A binder for this site must cover exposed nonpolar side chains on a helix, satisfy backbone groups on a neighboring strand, and accommodate nearby charges of both signs. The target is a polymerase beta nucleotidyltransferase domain-containing protein from Bacteroidota. All structures and binding outcomes described here are computed predictions, and none comes from an assay.

Target sequence: MKYGYPKDKSLKSLFLQVKIKAMLHNDIQKFLPDIKILLMRHKIKEAYVFGSAITRDFTDTSDIDLIVNLQDNIDPVEAGGHLWDLQEELEDLFKRHIDLITERSLKNPYFIEEINRTKVRIYG

Starting 68-residue minibinder: QKFDIYAIFFNKKDNSPERVLEDKKKGIPYYFIIKDGKAYYYDGKEIKELSKEEFIELLKKIVEEQRQ

This is the structural model for those sequences.
């Protein structure tokens, strides 16, 4: 699929509306600037949203599911501190439970395939 | 795969005891659930609760053990 934002508003607007509705709910999208600041502060290389937050099933009681990958060569103890602080800071930002996982923790091949097909990059 | 602290695990769908136990037997990094200022992990017998300071100390011990 060729991804872009052409000036033809009929097709681009429909595609963008479907992608925004399937990608991020406004409850998450409004915090993207703050999220990116936290991710940078905690030496995150890339991050994605997945799960209900990118579907029509997202509600005001849903968890928010994030995949984060740390920058290469970070000291492991420092990395643990960053992930701890990031988890707390994201929960404070959203006032919701955050499922924060690293991509390296994913082991179930069916789950991995579903995530890879549906995840939405938000950083990196 | 000597040490991998980067495997922090909060996904409810993948939090089954069987998966945690299987990964631990394979030498995969510790799984931690961080919630309400505490870390929780399954040591193969019970869920352990750690303060942030205890979590950091545990990480230091794991890194030191793997360097040997």

In the starting model, binder I34, A39, K52 and F55 surround target W84, while L59, K60 and V63 of the binder helix cover target P76, V77 and G80. The binder's first strand and adjoining loop form hydrogen bonds with target T102 and a salt bridge with target R104. Each variant mutates the reference, meaning the best binder so far, and its mutations are carried forward only where stated.

## Variant 1

Checked in silico, D23Q+I34W+F55A looks like a large downgrade in predicted binding. No reliable complex is obtained. In the reference, binder I34 rests on target W84 and Q87, binder F55 covers target G80 and W84, and binder D23 has no stable contact. Tryptophan may crowd this patch while alanine leaves a cavity, but their effects cannot be separated.

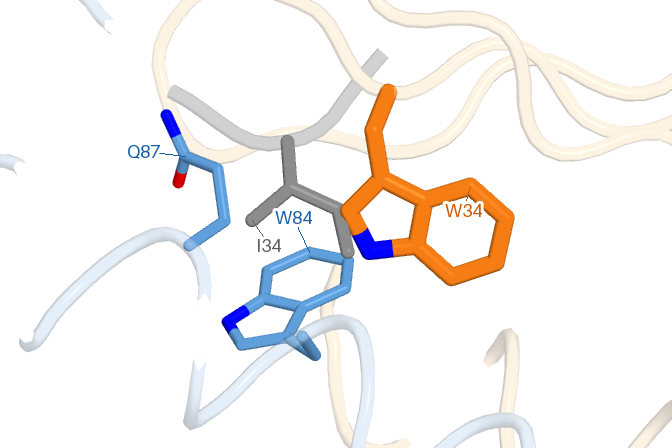
Binder I34W beside target W84 and Q87, with the old side chain gray, the new one orange and target residues blue. Only one of the repeated predictions is pictured each time, with dashes for its possible hydrogen bonds; the text goes by what most predictions agree on, which may be fewer bonds.

## Variant 2

Modeling suggests that R19Q+K52P greatly loosens binding relative to the reference. The binder has no well-defined placement. Its R19 had no persistent contact, whereas its K52 lay against target W84 and paired with target D85. Proline removes that charge and may disturb the binder helix, making it the likelier cause.

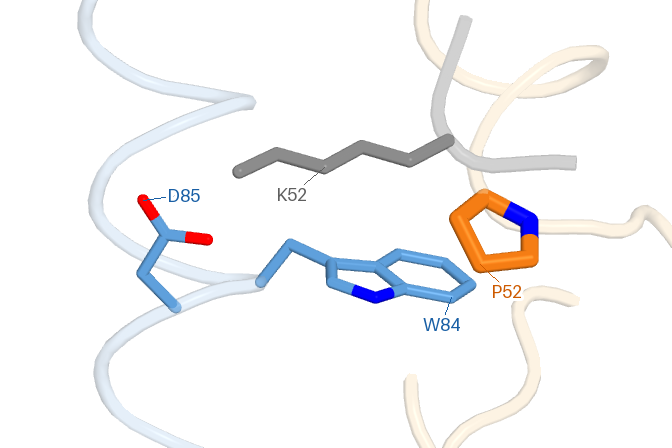
Binder K52P with target W84 and D85.

## Variant 3

R19F+I34V+F55L can be called a heavy loss for predicted binding. No dependable pose emerges. Valine and leucine keep the binder hydrophobic around target W84 but shrink both side chains, so this patch may need volume as well as hydrophobicity. An effect of R19F cannot be excluded.

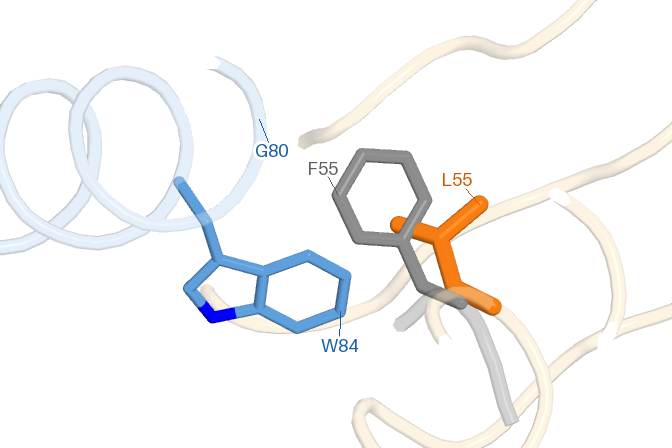
Binder F55L overlaid on the reference pose, with target G80 and W84.

## Variant 4

In silico, D4Y+I8D leaves predicted binding about level. Binder Y4 still lies against target R104 but cannot form the salt bridge. The pose moves, and the backbone hydrogen bond from binder position 8 switches from target T102 to L100. Binder I5 gains target G80 while binder Y6 loses target L70, so the changes may cancel. The reference stands.

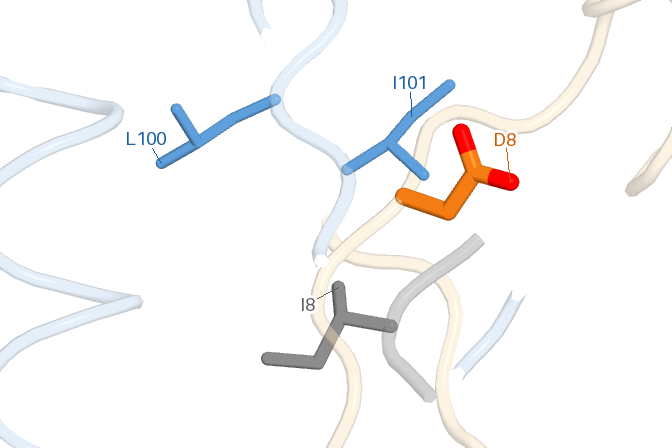
Binder I8D with target L100 and I101, the old binder overlaid on the new pose.

## Variant 5

The modeled complex suggests that K12A+I34M+L50A tightens binding. Binder M34 retains target W84 but not Q87, and binder position 50 still only brushes that tryptophan. K12A removes marginal contacts with target D63 and D99, and binder D4 loses its packing against target R104. The contacts do not explain the gain. All three mutations enter the reference.

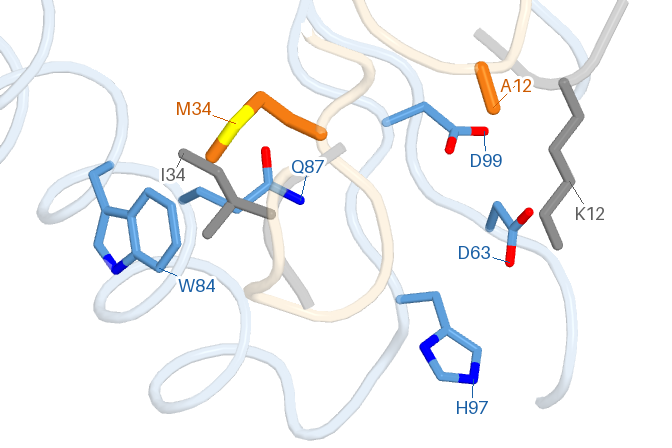
Binder I34M and K12A with target D63, W84, Q87, H97 and D99.

## Variant 6

D4A+Y6S+A7L+V63I counts as a major loss for predicted binding. D4A removes the salt bridge to target R104. Y6S gives up a hydrogen bond to the target I74 backbone and packing against target P76, A79 and R104. In the shifted pose, binder L7 finds no stable partner, although binder I63 retains target P76. Losing the ring and the charge plausibly unseats the first strand.

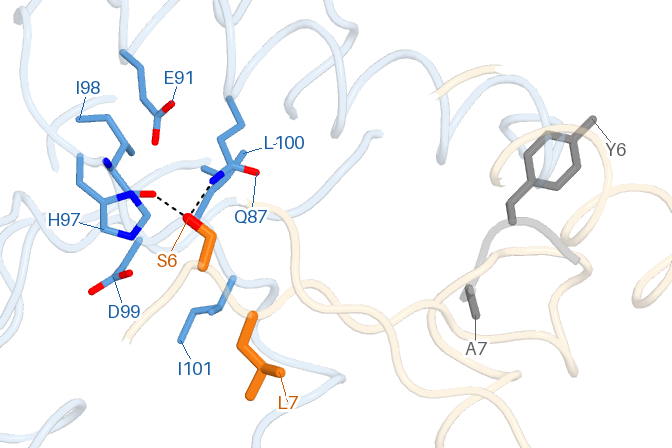
Binder Y6S and A7L with target Q87, E91 and H97 to I101, the old binder overlaid on the new pose.

## Variant 7

On computational evaluation, F9K+P17L+R19L appears to be a much poorer binder. It cannot be placed reliably. In the reference, binder F9 covers target L83, binder R19 grazes target K107, and binder P17 has no lasting contact. Without a pose, the loss cannot be assigned to one mutation.

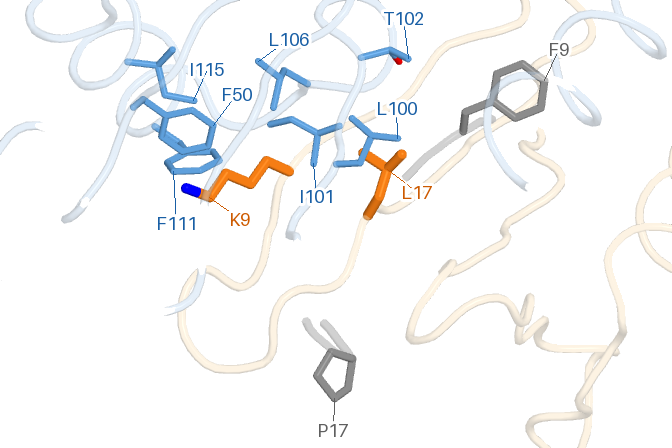
Binder F9K and P17L overlaid on the reference pose, with target residues including L100, I101 and T102.

## Variant 8

The model indicates that F9K+M34I strengthens binding over the reference. Binder position 9 releases target L83, which binder F10 takes up, and binder I34 stays against target W84. Binder Y6 trades its contacts with target I74, A79 and R104 for hydrogen bonds to the backbone of target P76 and G80. The benefit may come from this repositioning, since the lysine has no stable partner. Both mutations are carried forward.

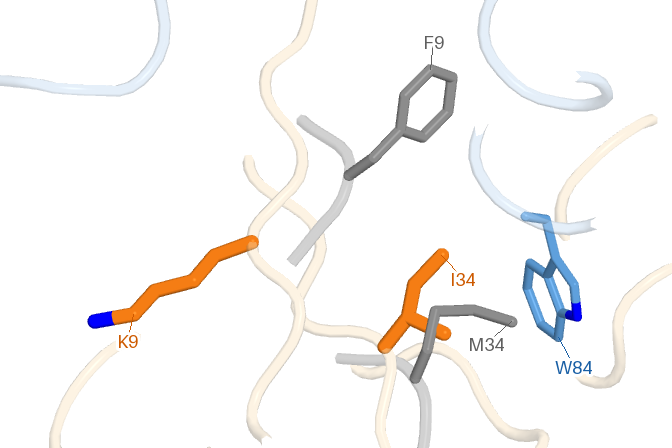
Binder F9K and M34I with target W84, the old binder overlaid on the new pose.

## Variant 9

F10L+I34Q+F55G amounts to a severe loss for predicted binding. No credible complex results. All three original side chains touched target W84, and binder F10 also reached target L83, Q87 and L100. Smaller or polar replacements probably dismantle this cluster, and glycine may also weaken the binder helix.

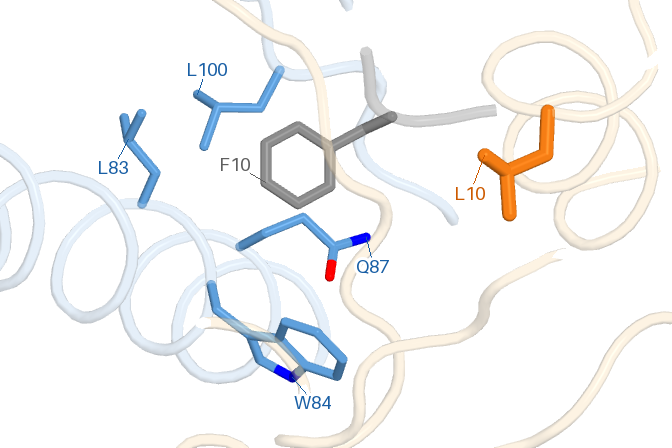
Binder F10L overlaid on the reference pose, with target L83, W84, Q87 and L100.

## Variant 10

Assessed in silico, D4E+F10I+A12K+S16A is a large downgrade in expected binding. Despite keeping its charge, binder E4 loses the salt bridge to target R104. Binder I10 holds none of the phenylalanine's contacts, binder K12 loses the alanine's contact with target D99, and binder position 16 stays uninvolved. The pose shifts and binder Y6 loses its hydrogen bonds to the target helix, suggesting broad disruption.

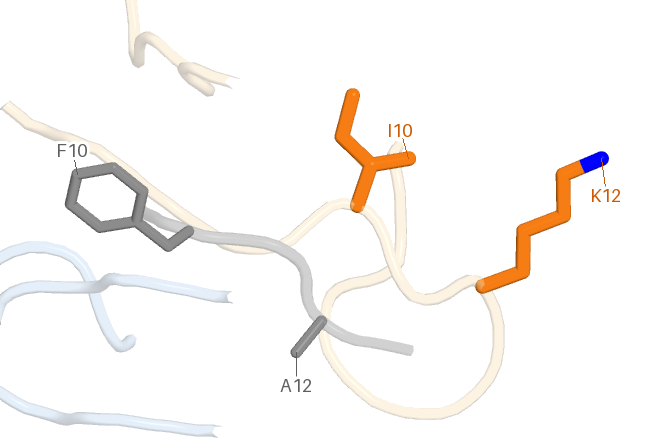
Binder F10I and A12K, the old binder overlaid on the new pose, with no target residue near enough to draw.

## Variant 11

The modeled complex suggests that D4I+P17L+E18P weakens binding sharply. Binder I4 only grazes target R104, without a salt bridge, and binder F10 leaves target W84 as the pose moves. Binder positions 17 and 18 lack stable contacts before and after, but a new proline could distort their strand.

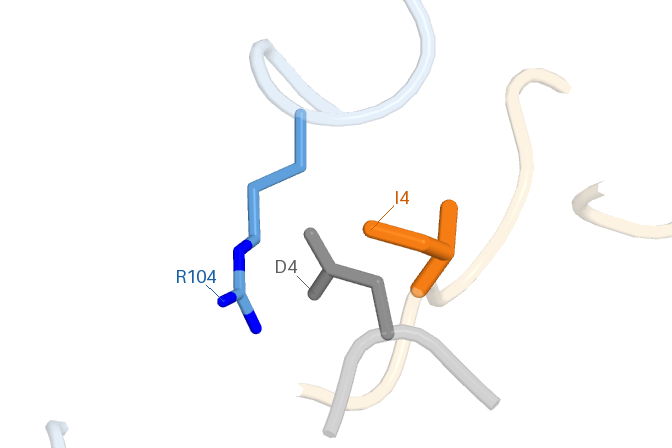
Binder D4I with target R104.

## Variant 12

F10L+L59P+V63L rates as a large loss for predicted binding. The complex is no longer well defined. F10L removes the ring lying against target L83, W84, Q87 and L100, and the other mutations alter the cover over target P76 and V77. Proline within the binder helix is a likely contributor because it interrupts backbone hydrogen bonding.

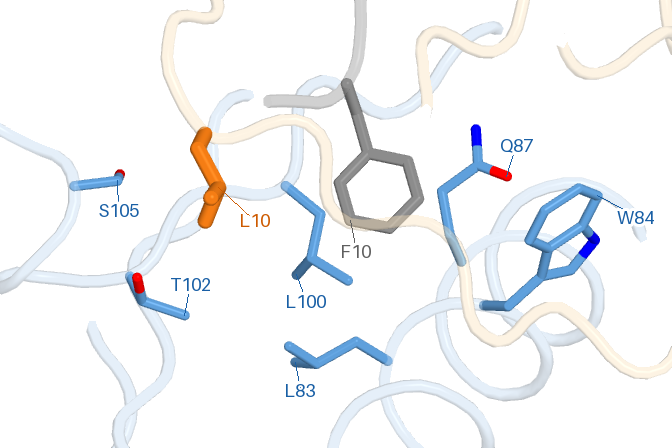
Binder F10L overlaid on the reference pose, with target residues including L83, W84, Q87 and L100.

## Variant 13

By computation, K9F+A12K+K60E looks like a far weaker binder. Binder F9 gains target Q87 and L100, and binder E60 retains target V77, but binder K12 only skims target D63 and D99. Binder Y6 moves from target P76 and G80 toward R104 and S105. These exchanges do not clearly account for so large a loss.

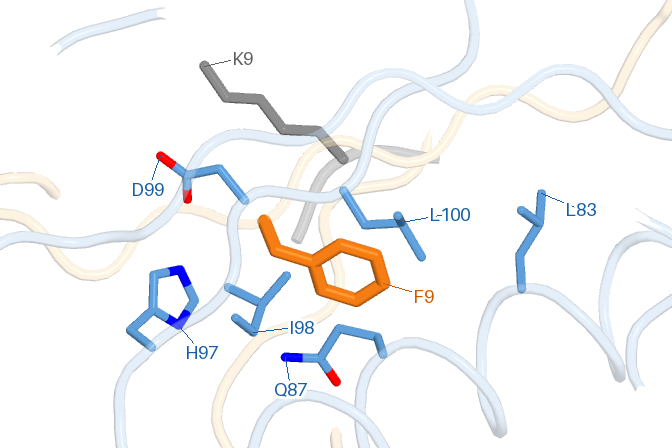
Binder K9F with target L83, Q87 and H97 to L100, the old binder overlaid on the new pose.

## Variant 14

The model suggests that I8S+P17L+R19L+S51T tightens binding relative to the reference. Two previously unengaged positions join the interface: binder L17 meets target Q87 and L100, and binder L19 meets target L83. Binder positions 8 and 51 remain marginal. In the new pose, binder I5 gains target A79 and G80, and binder Y6 leaves target P76 and G80 for R104.

Added hydrophobic burial is a plausible cause. However, both leucines also appear in variant 7, so any benefit seems to depend on the surrounding sequence. All four mutations enter the reference.

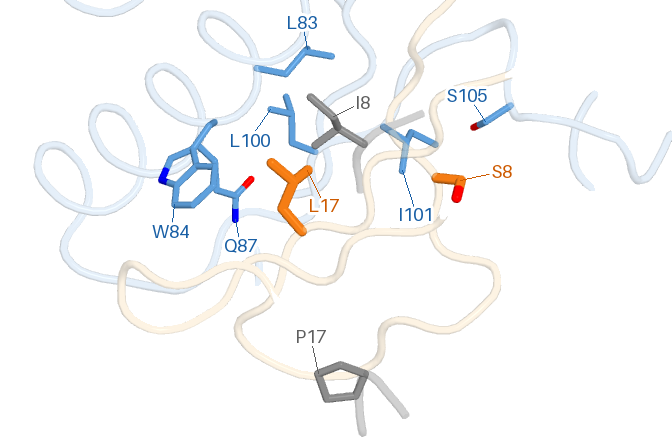
Binder P17L and I8S with target residues including Q87, L100, I101 and S105, the old binder overlaid on the new pose.

## Variant 15

E18P+Y42I+E46N can be called a steep loss for predicted binding. None of the original residues has a stable target contact, and binder P18 merely brushes target T102 and S105. The binder nonetheless shifts, and its A7 loses both packing against target I101 and a hydrogen bond to target T102. An indirect effect on the binder sheet is plausible.

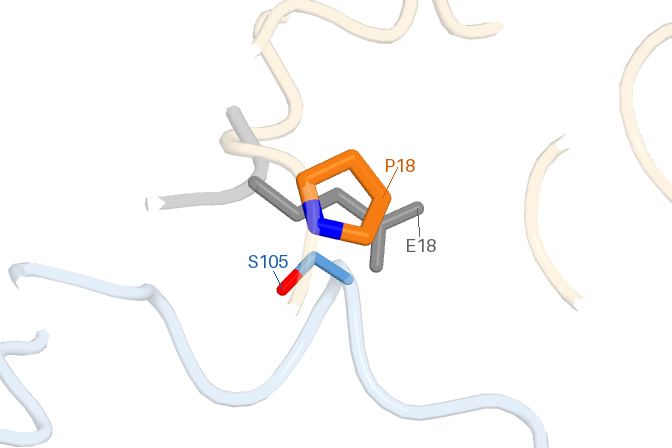
Binder E18P with target S105, the old binder overlaid on the new pose.

## Variant 16

Checked in silico, D4I+Y42I looks like a downgrade in predicted binding. Binder I4 keeps its packing against target R104 but forfeits the salt bridge, while binder position 42 stays off the interface. Binder D14 also approaches the like-charged target D63, and binder K9 loses its packing against target I101. Poorer electrostatics may contribute, although variant 4 tolerates losing the same bridge.

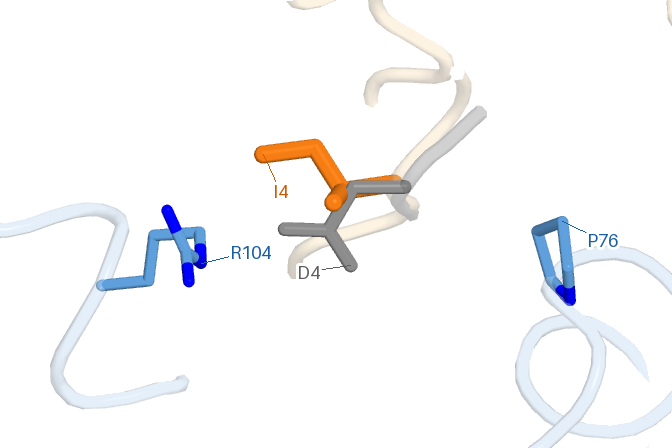
Binder D4I with target P76 and R104.

## Variant 17

Modeling suggests that N15T+E22W+I34K+I56W greatly loosens binding. No trustworthy pose remains. In the reference, binder N15 touches target H97, binder E22 pairs with target R104, and binder I56 lightly contacts target V77 and G81. Removing that charge pair, adding two bulky rings and placing lysine in the packing around target W84 could each contribute.

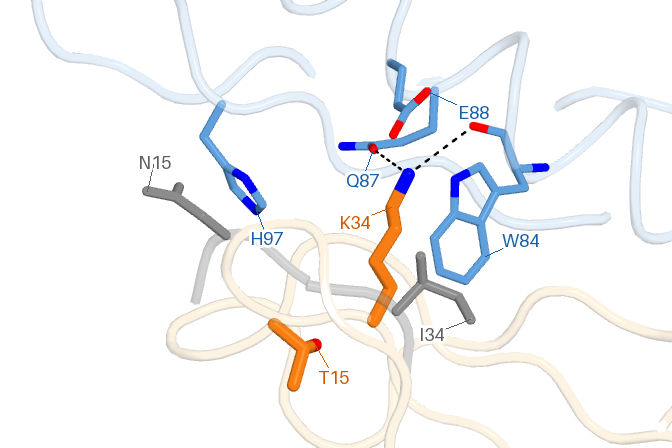
Binder I34K and N15T with target W84, Q87, E88 and H97.

## Final design and target preferences

Variant 14 is the best design overall, with a confidently modeled interface and far better predicted binding than the start. Its net mutations are I8S+F9K+K12A+P17L+R19L+L50A+S51T, position 34 having returned to isoleucine.

Final sequence: QKFDIYASKFNAKDNSLELVLEDKKKGIPYYFIIKDGKAYYYDGKEIKEATKEEFIELLKKIVEEQRQ

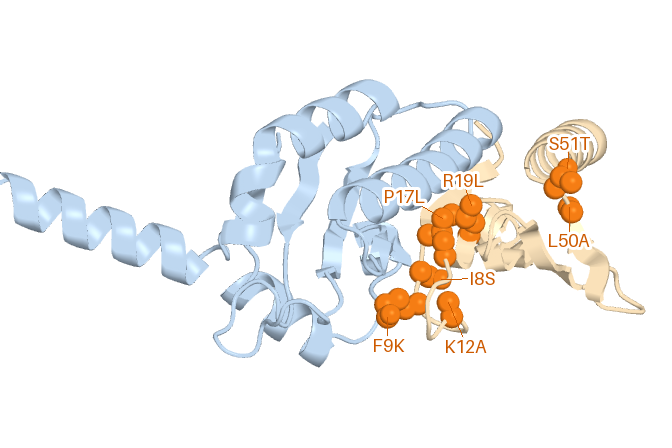
The final complex, with the target pale blue, the binder pale orange and side chains that differ from the start as orange spheres.

The predictions favor a fitted hydrophobic cover for target W84, built from binder A39, F55 and isoleucine or methionine at 34, with binder K52 adding both packing and a salt bridge to target D85. Along the same target helix, binder F3 and I5 cover target P76, and binder L59 and K60 supply aliphatic contact with target V77. In the final pose, binder leucines 17 and 19 cover target L83, Q87 and L100, a patch held earlier by binder F10.

At the target strand, the favored arrangement has a small residue, binder A7, pairing backbone to backbone with target T102, and an aromatic one, binder Y6, against target R104 and S105. Complementary charges flank it: binder D4 and E22 for target R104, and binder K9 for target D99.

The predictions disfavor variants that shrink the aromatics at binder positions 6, 10 or 55, put polar or oversized residues at 34, restore lysine at 12, or introduce proline at 18, 52 or 59. Because every variant combines mutations, these preferences for individual positions remain inferences.